Scientist: The target is a nucleoside triphosphate pyrophosphatase from Microbacteriaceae: MPNSSVPDSSVPDSSVRDPPVRDPPVRDSPVPSSPARHRHESPSPVAAPRSPMRLYLASTSPARLATLRAAGIEPIVVPSHVDEDAAVEAAAPLTPIKMVLLLARLKATAVLGPAIDGFVLGGDSVFELDGIVYGKPHLPEVARERWMLQRGRTGHLHSGHWLIDHRAGAVRGAVGDVATAGVTFASDITDHEIDAYVATGEPLEVAGAFTIDSLGAPFITSVDGDPHAVVGLSLSTLRSLLRQFDVSWPSLWNR

The starting design is an 84-residue minibinder: MTLEEYKEKVGKELEKILKKHFGDNVEIEPELFDIEVFGNEVAVIVPEGEITSEFVKEVVALGFTEVMTFKDSPEIDLFLAKED

The two are predicted to dock like this:
């Protein structure tokens, strides 16, 4: 895998993804005369219940979005702009559990407004190893140090969920909870494997500096608990939170 | 009304709701109207039980618009809406 943003040119590009496209072997929309269908990317939700039940996702996490989509839910994504470090410092000291709930709550609350009519879901995840909480590494040297520490050990992923009932444009209540999973890393991971994984860029923007379902997967030997907590969104937790507002899970199926 | 009188009045009403839903063996942690990022917080220790939609509606009507639960813990945190 090539490096993320400034590849060091030491890695050839042979990604599992399509090669980098020189643009426009594809013409810009084919349609000199009638571009109309370009926007028909997916059918409207099948006439499953005409749900006024919108779910807004206050997260830019690709993993959370993918998890909802795989479960038959197309959310409305609304990015939040929360300064997480400042919020944690202002509220310190926090247990890992309370930290992820605080941040999930702040993200969900930050996107509220009169146009929001439905449920808002915020999320946050931290990785805990030996009682120390780690967020996203952001920098390669931080990710490398994290892997040197976690190799051969079991850490815990805590994923916070905050659900706001904002139907009819106003807060009608909010509930939150946390899902946790233990993650065990292979003990025989070499320094070269760590360096190569960090060079892909994948670990830089995820808590725990790994993914369970992509390039980091080979380095994980077991998961104990809710495996969706590891990807950042526990569907069983979300279902339980929705039941606290009398919402049946199938009413969200719109894909 | 003083802050202490307000806390006592709200605390009595909350206690009625908690006992209705969780029985008489509930504890309300006394350190509770701290100003945090979220507003005033009340921590409650309840017997094992389900957080029902009826419970959520009742605490919201009293002004606790946010309910935080913790897996494998009897603790529930309730937050008053920041208003005015």
């Amino acid at each position: 895998m090539p490096n993320s943003s400034v590849p060091d040119s030491s890695v050839p590009d042979s990604s599992v993804r399509d090669p980098p496209v020189r643009d426009p072997p594809v013409r810009d929309s084919p349609v000199p005369s009638s571009p109309a269908r370009h926007r028909h990317e997916s059918p409207s939700p099948v006439a499953a219940p005409r749900s006024p039940m919108r779910l807004y996702l206050a997260s830019t996490s690709p993993a959370r979005l993918a998890t909802l989509r795989a479960a038959g839910i197309e959310p409305i994504v609304v990015p939040s702009h929360v300064d997480e470090d400042a919020a944690v410092e202002a509220a310190a000291p926090l247990t890992p559990i309370k930290m992820v709930l605080l941040l999930a709550r702040l993200k969900a609350t930050a996107v509220l407004g009169p146009a929001i009519d439905g449920f808002v879901l915020g999320g946050d995840s931290v990785f805990e190893l030996d009682g120390i909480v780690y967020g996203k590494p952001h920098l390669p040297e931080v990710a490398r140090e994290r892997w040197m520490l976690q190799r051969g050990r079991t850490g815990h992923l805590h994923s916070g969920h905050w659900l706001i009932d904002h139907r009819a444009g106003a807060v009608r209540g909010a509930v939150g909870d946390v899902a946790t999973a233990g993650v065990t890393f292979a003990s025989d991971i070499t320094d070269h494997e760590i360096d190569a994984y960090v060079a892909t860029g994948e670990p830089l923007e995820v808590a725990g500096a790994f993914t369970i379902d992509s390039l980091g997967a080979p380095f994980i030997t077991s998961v104990d608990g809710d495996p969706h907590a590891v990807v950042g969104l526990s569907l069983s937790t979300l279902r339980s939170l929705l039941r606290q507002f009398d919402v049946s899970w199938p009413s969200l199926w719109n894909r | 009304m003083t802050l202490e009188e307000y806390k006592e009045k709200v605390g009595k009403e909350l206690e009625k709701i908690l006992k209705k839903h969780f029985g008489d063996n509930v504890e309300i942690e006394p350190e509770l109207f701290d100003i945090e990022v979220f507003g005033n917080e009340v921590a409650v220790i309840v017997p094992e039980g389900e957080i029902t939609s009826e419970f959520v509606k009742e605490v919201v009507a009293l002004g606790f618009t946010e309910v935080m639960t913790f897996k494998d813990s009897p603790e529930i945190d309730l937050f008053l809406a920041k208003e005015d």

Where do they meet?

Colleague: The structures are modelled, so every binding effect here is a prediction. Binder residues 65 to 69 pair with a target strand through backbone hydrogen bonds to A174 and G176. On one side lie the target's W162 and a helix bearing K98, L101, L102 and R105; on the other, the binder's second helix meets target Q244, F245 and D246. Residues numbered above 84 always belong to the target, and the others we discuss to the binder.

Scientist: In the binder, loop residue F38 rests on L102 and R105, and strand residue M68 on L101 and W162. What's the binding outcome of F38R+M68G?

Colleague: A predicted reduction, with no reliable bound arrangement. Arginine may repel R105 and glycine gives up a hydrophobic side chain, but their effects can't be separated.

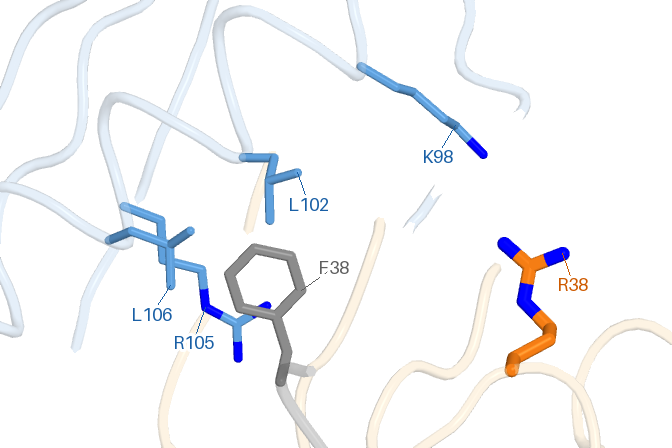
F38R near target L102 and R105, with the old side chain gray, the new one orange and target residues blue. Dashes in these pictures mark polar contacts in a single prediction; the text goes by what most predictions agree on, which may be fewer bonds.

Scientist: D77, on the fourth strand, forms a salt bridge with K98. Would a D77W variant lose grip?

Colleague: No, its predicted grip stays about the same, and we keep the starting design. The binder shifts and tryptophan lies against K98, perhaps replacing charge attraction with comparable packing.

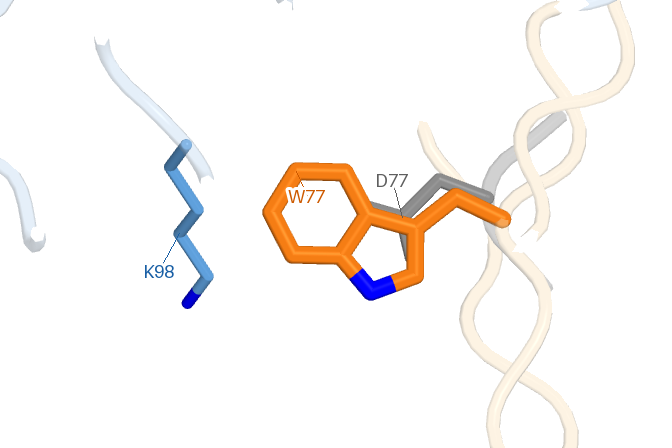
D77W beside target K98.

Scientist: V67 bonds through its backbone to A174 and G176. Would F38E+V67D, which also replaces the ring on L102 and R105, help or hurt?

Colleague: Hurt badly, the prediction says, and no convincing complex emerges. Aspartate is a poor strand former and may disturb the pairing, while losing the ring could add to the cost.

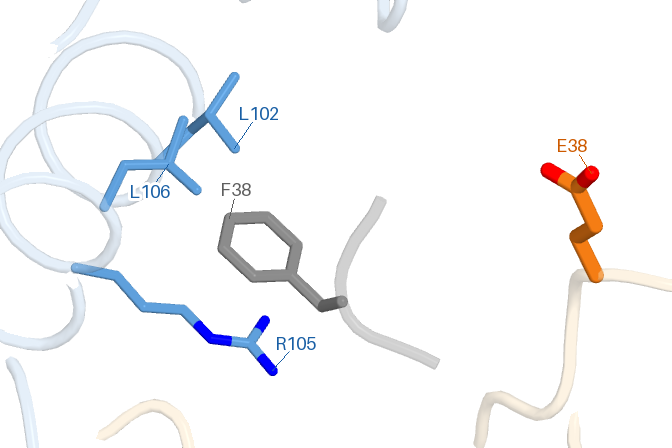
F38E near target L102, R105 and L106.

Scientist: Which direction does affinity move with F38K+M68E, replacing the side chains on L102 and R105 and on L101 and W162?

Colleague: Downward in the prediction, with the binder's placement uncertain. Charged groups probably suit these largely hydrophobic contacts poorly.

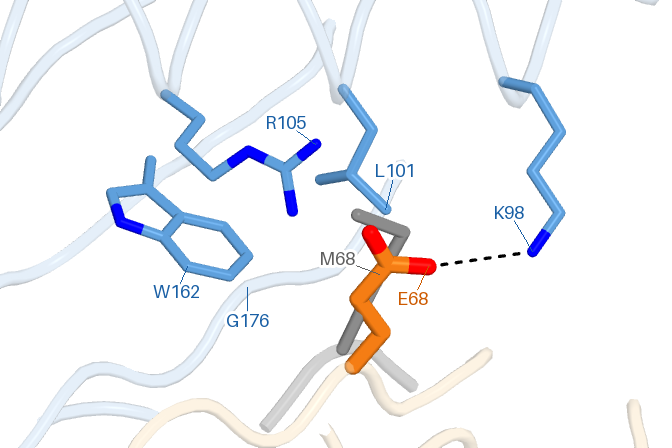
M68E among target K98, L101, R105 and W162.

Scientist: Helix residue S53 touches Q244 and F245 and hydrogen-bonds to D246, while loop residue T65 pairs with A174's backbone. True or false: S53N+T65D would favor binding.

Colleague: False; it is predicted to disfavor binding strongly. No dependable contacts are available, but asparagine might fit poorly in serine's space, or aspartate might unsettle the strand pairing.

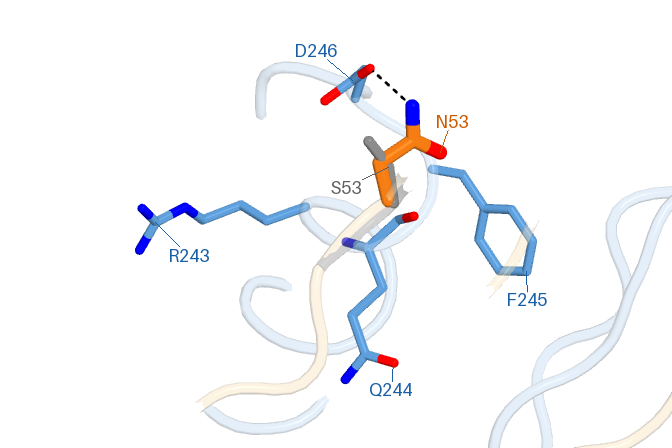
S53N near target Q244, F245 and D246.

Scientist: S53L+D77Y replaces the partners of D246 and K98. What's the outcome?

Colleague: A large predicted reduction, without a trustworthy pose. Leucine cannot make serine's side-chain hydrogen bond, and position 77 tolerates tryptophan, so I suspect S53L, though neither substitution is isolated.

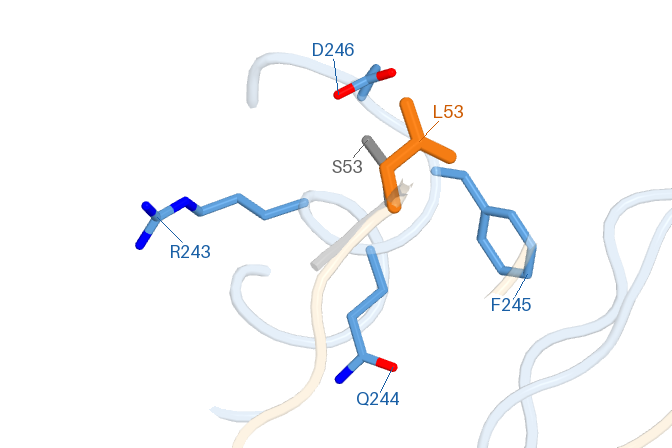
S53L beside target Q244, F245 and D246.

Scientist: F38E+M68E puts acids where the binder touches L102, R105, L101 and W162. Would it lose grip?

Colleague: Yes, its grip is expected to loosen, and its position is unresolved. Any attraction to the target's basic helix seems insufficient to repay the lost hydrophobic packing.

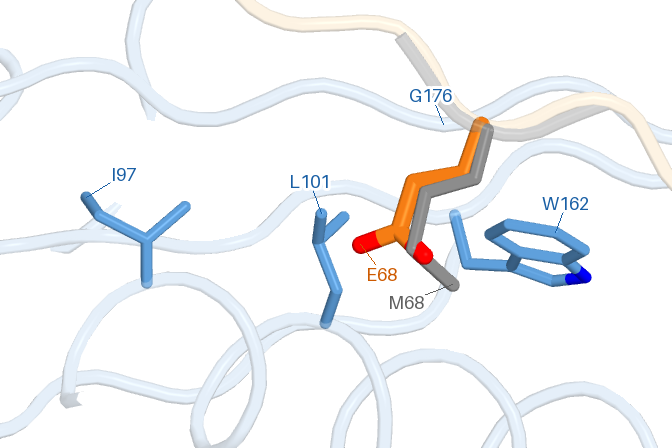
M68E near target I97, L101 and W162.

Scientist: Back to V67, with its backbone bonds to A174 and G176. Would V67I help or hurt?

Colleague: Help, by prediction, and this becomes the working design. Isoleucine keeps those bonds and also packs against V175. Like valine it is beta-branched and suits a strand, and its extra carbon probably fills the space better.

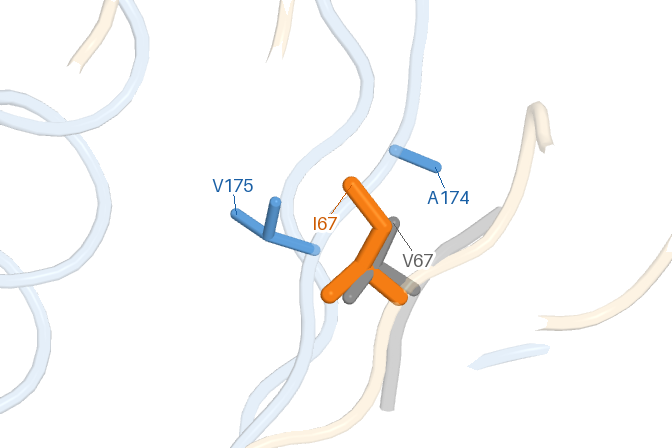
V67I beside target A174 and V175.

Scientist: Which way does affinity move with M68E alone, replacing the methionine on L101 and W162?

Colleague: Downward, as computed. The binder shifts, and glutamate still touches both while adding a salt bridge to K98. Stripping water from a charge in that hydrophobic setting likely costs more than the bridge returns.

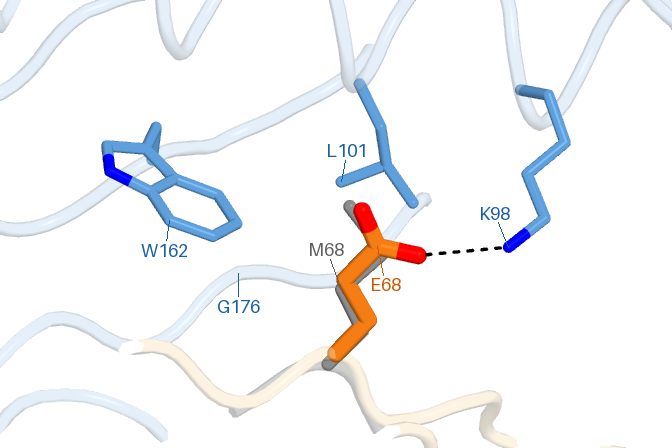
M68E with target K98, L101 and W162.

Scientist: I35, on the first strand, has no consistent target contact. True or false: relative to the working design, I35D would favor binding.

Colleague: True in the prediction, so it is carried forward. Aspartate only grazes K98. As the binder shifts, F38 gains contact with K98, T69 loses its side-chain bond to G176, and F70 leaves L101. Attraction to the basic helix may contribute, but the contacts don't clearly explain the gain.

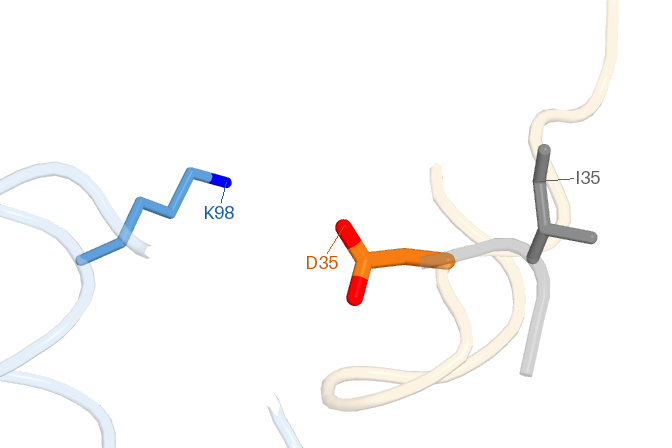
I35D near target K98.

Scientist: Loop residue V37 touches A91 and L102, and its backbone bonds to R105. T69 pairs with G176 and hydrogen-bonds to D177. What's the outcome of V37A+T69R?

Colleague: A reduction in predicted binding. The binder sits differently, with alanine making no lasting contact and arginine merely brushing R172. Losing either anchor could be responsible.

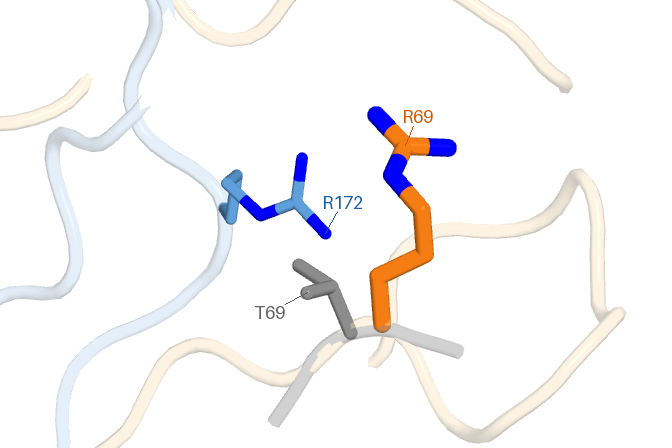
T69R near target R172.

Scientist: Strand residue E66 forms a salt bridge with R105 and touches W162, while loop residue F70 rests on I97. Would E66Y+F70S lose grip?

Colleague: Yes, its modelled grip loosens greatly, leaving no credible placement. Tyrosine lacks the charge and serine the hydrophobic bulk, and both losses may matter.

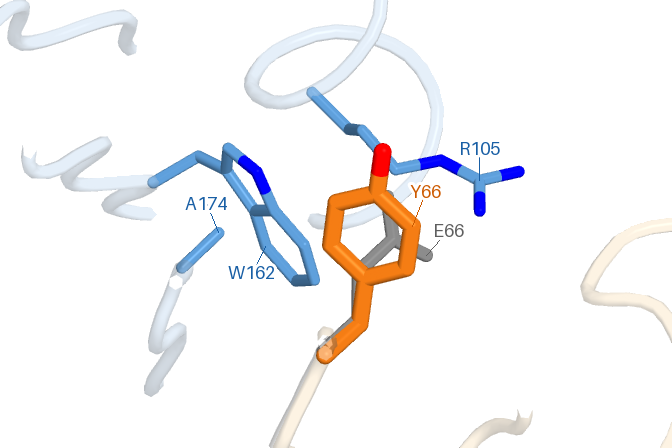
E66Y near target R105, W162 and A174.

Scientist: T65 and I67 both pair with the target strand, and I67 also contacts V175. Would T65L+I67E help or hurt?

Colleague: It is predicted to hurt severely, with no clear bound structure. A charge beside V175 is a plausible cause, as with V67D, but both acids come with a second substitution.

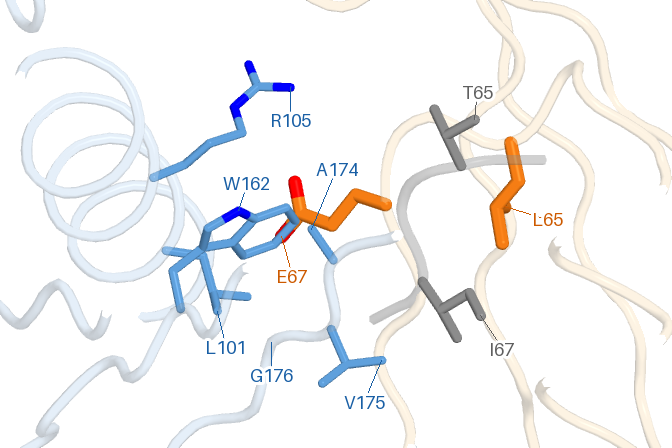
T65L+I67E near target A174, V175 and G176.

Scientist: N40 and A43, on the second strand, make no regular target contact. Where does affinity go with N40K+A43P?

Colleague: Upward, by prediction, and both join the working design. Neither new residue engages the target, but the binder shifts. F38 gains packing on L94 and trades packing on R105 for a backbone bond to it, while S53 packs against Q244 instead of F245 and D246. The benefit may be indirect, through the binder's shape, and can't be assigned to either substitution.

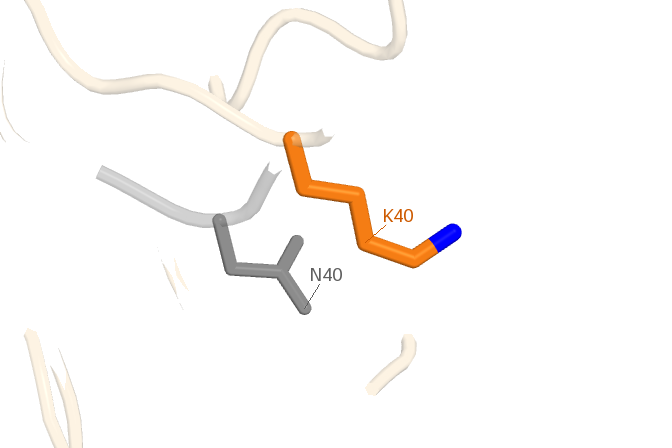
N40K, with no target residue close enough to draw.

Scientist: E31 on the first strand and A81 in a loop also lack stable target contacts. True or false: E31P+A81V would favor binding.

Colleague: False; predicted binding is essentially unaffected, so this step is not kept. Neither replacement picks up a contact, which may be why.

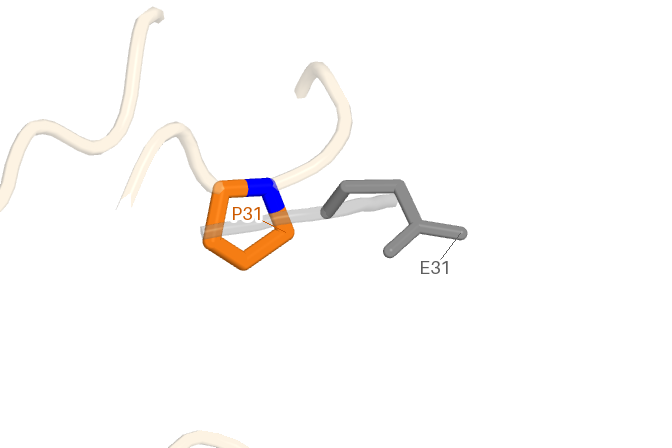
E31P, with no target residue near enough to show.

Scientist: P47, on the second strand, has no steady partner on the target either. What's the outcome of P47V+A81V?

Colleague: A predicted improvement, and both are kept. V47 makes no contact and V81 just brushes R105. The binder shifts so that D35 forms a salt bridge with R105, while V37 packs against R105 and L106, giving up A91, L102 and its backbone bond to R105. That reseating may explain the gain, though neither substitution appears alone.

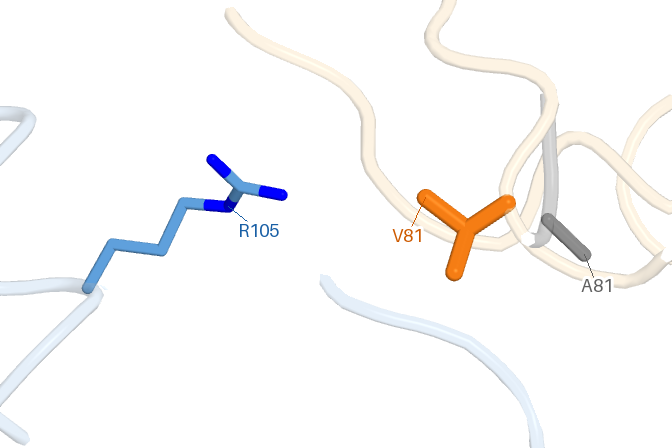
A81V near target R105.

Scientist: Which design is best overall?

Colleague: The one carrying I35D+N40K+A43P+P47V+V67I+A81V, with a confidently modelled interface and far better predicted binding than the start: MTLEEYKEKVGKELEKILKKHFGDNVEIEPELFDDEVFGKEVPVIVVEGEITSEFVKEVVALGFTEIMTFKDSPEIDLFLVKED

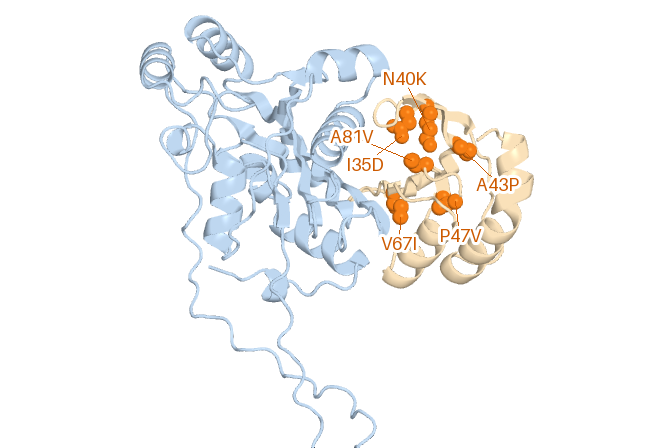
The final complex, with the target pale blue, the binder pale orange and side chains that differ from the start as orange spheres.

Scientist: So what does this target want from a binder?

Colleague: The predictions favor backbone pairing from binder positions 65, 67 and 69 to target A174 and G176, with isoleucine at 67 against V175 and threonine at 69 bonding to D177. Hydrophobic side chains at 37, 38, 68 and 70 cover the target helix, and M68 also reaches W162. Acids meet that helix's charges: D35 and E66 pair with R105, and E75 and D77 with K98, although 77 also accepts tryptophan. Across the strand, small polar S53 and basic K57 engage D246, while V56 rests on V175 and F245. Substitutions outside the contact surface can also help, apparently by reseating the binder.

The predictions disfavor glutamate at 68, even when it gains a salt bridge. On the less certain evidence of paired substitutions, they also argue against charges at 38, acids at 67, larger residues at 53, and giving up the side chains at 37, 65, 66, 69 and 70.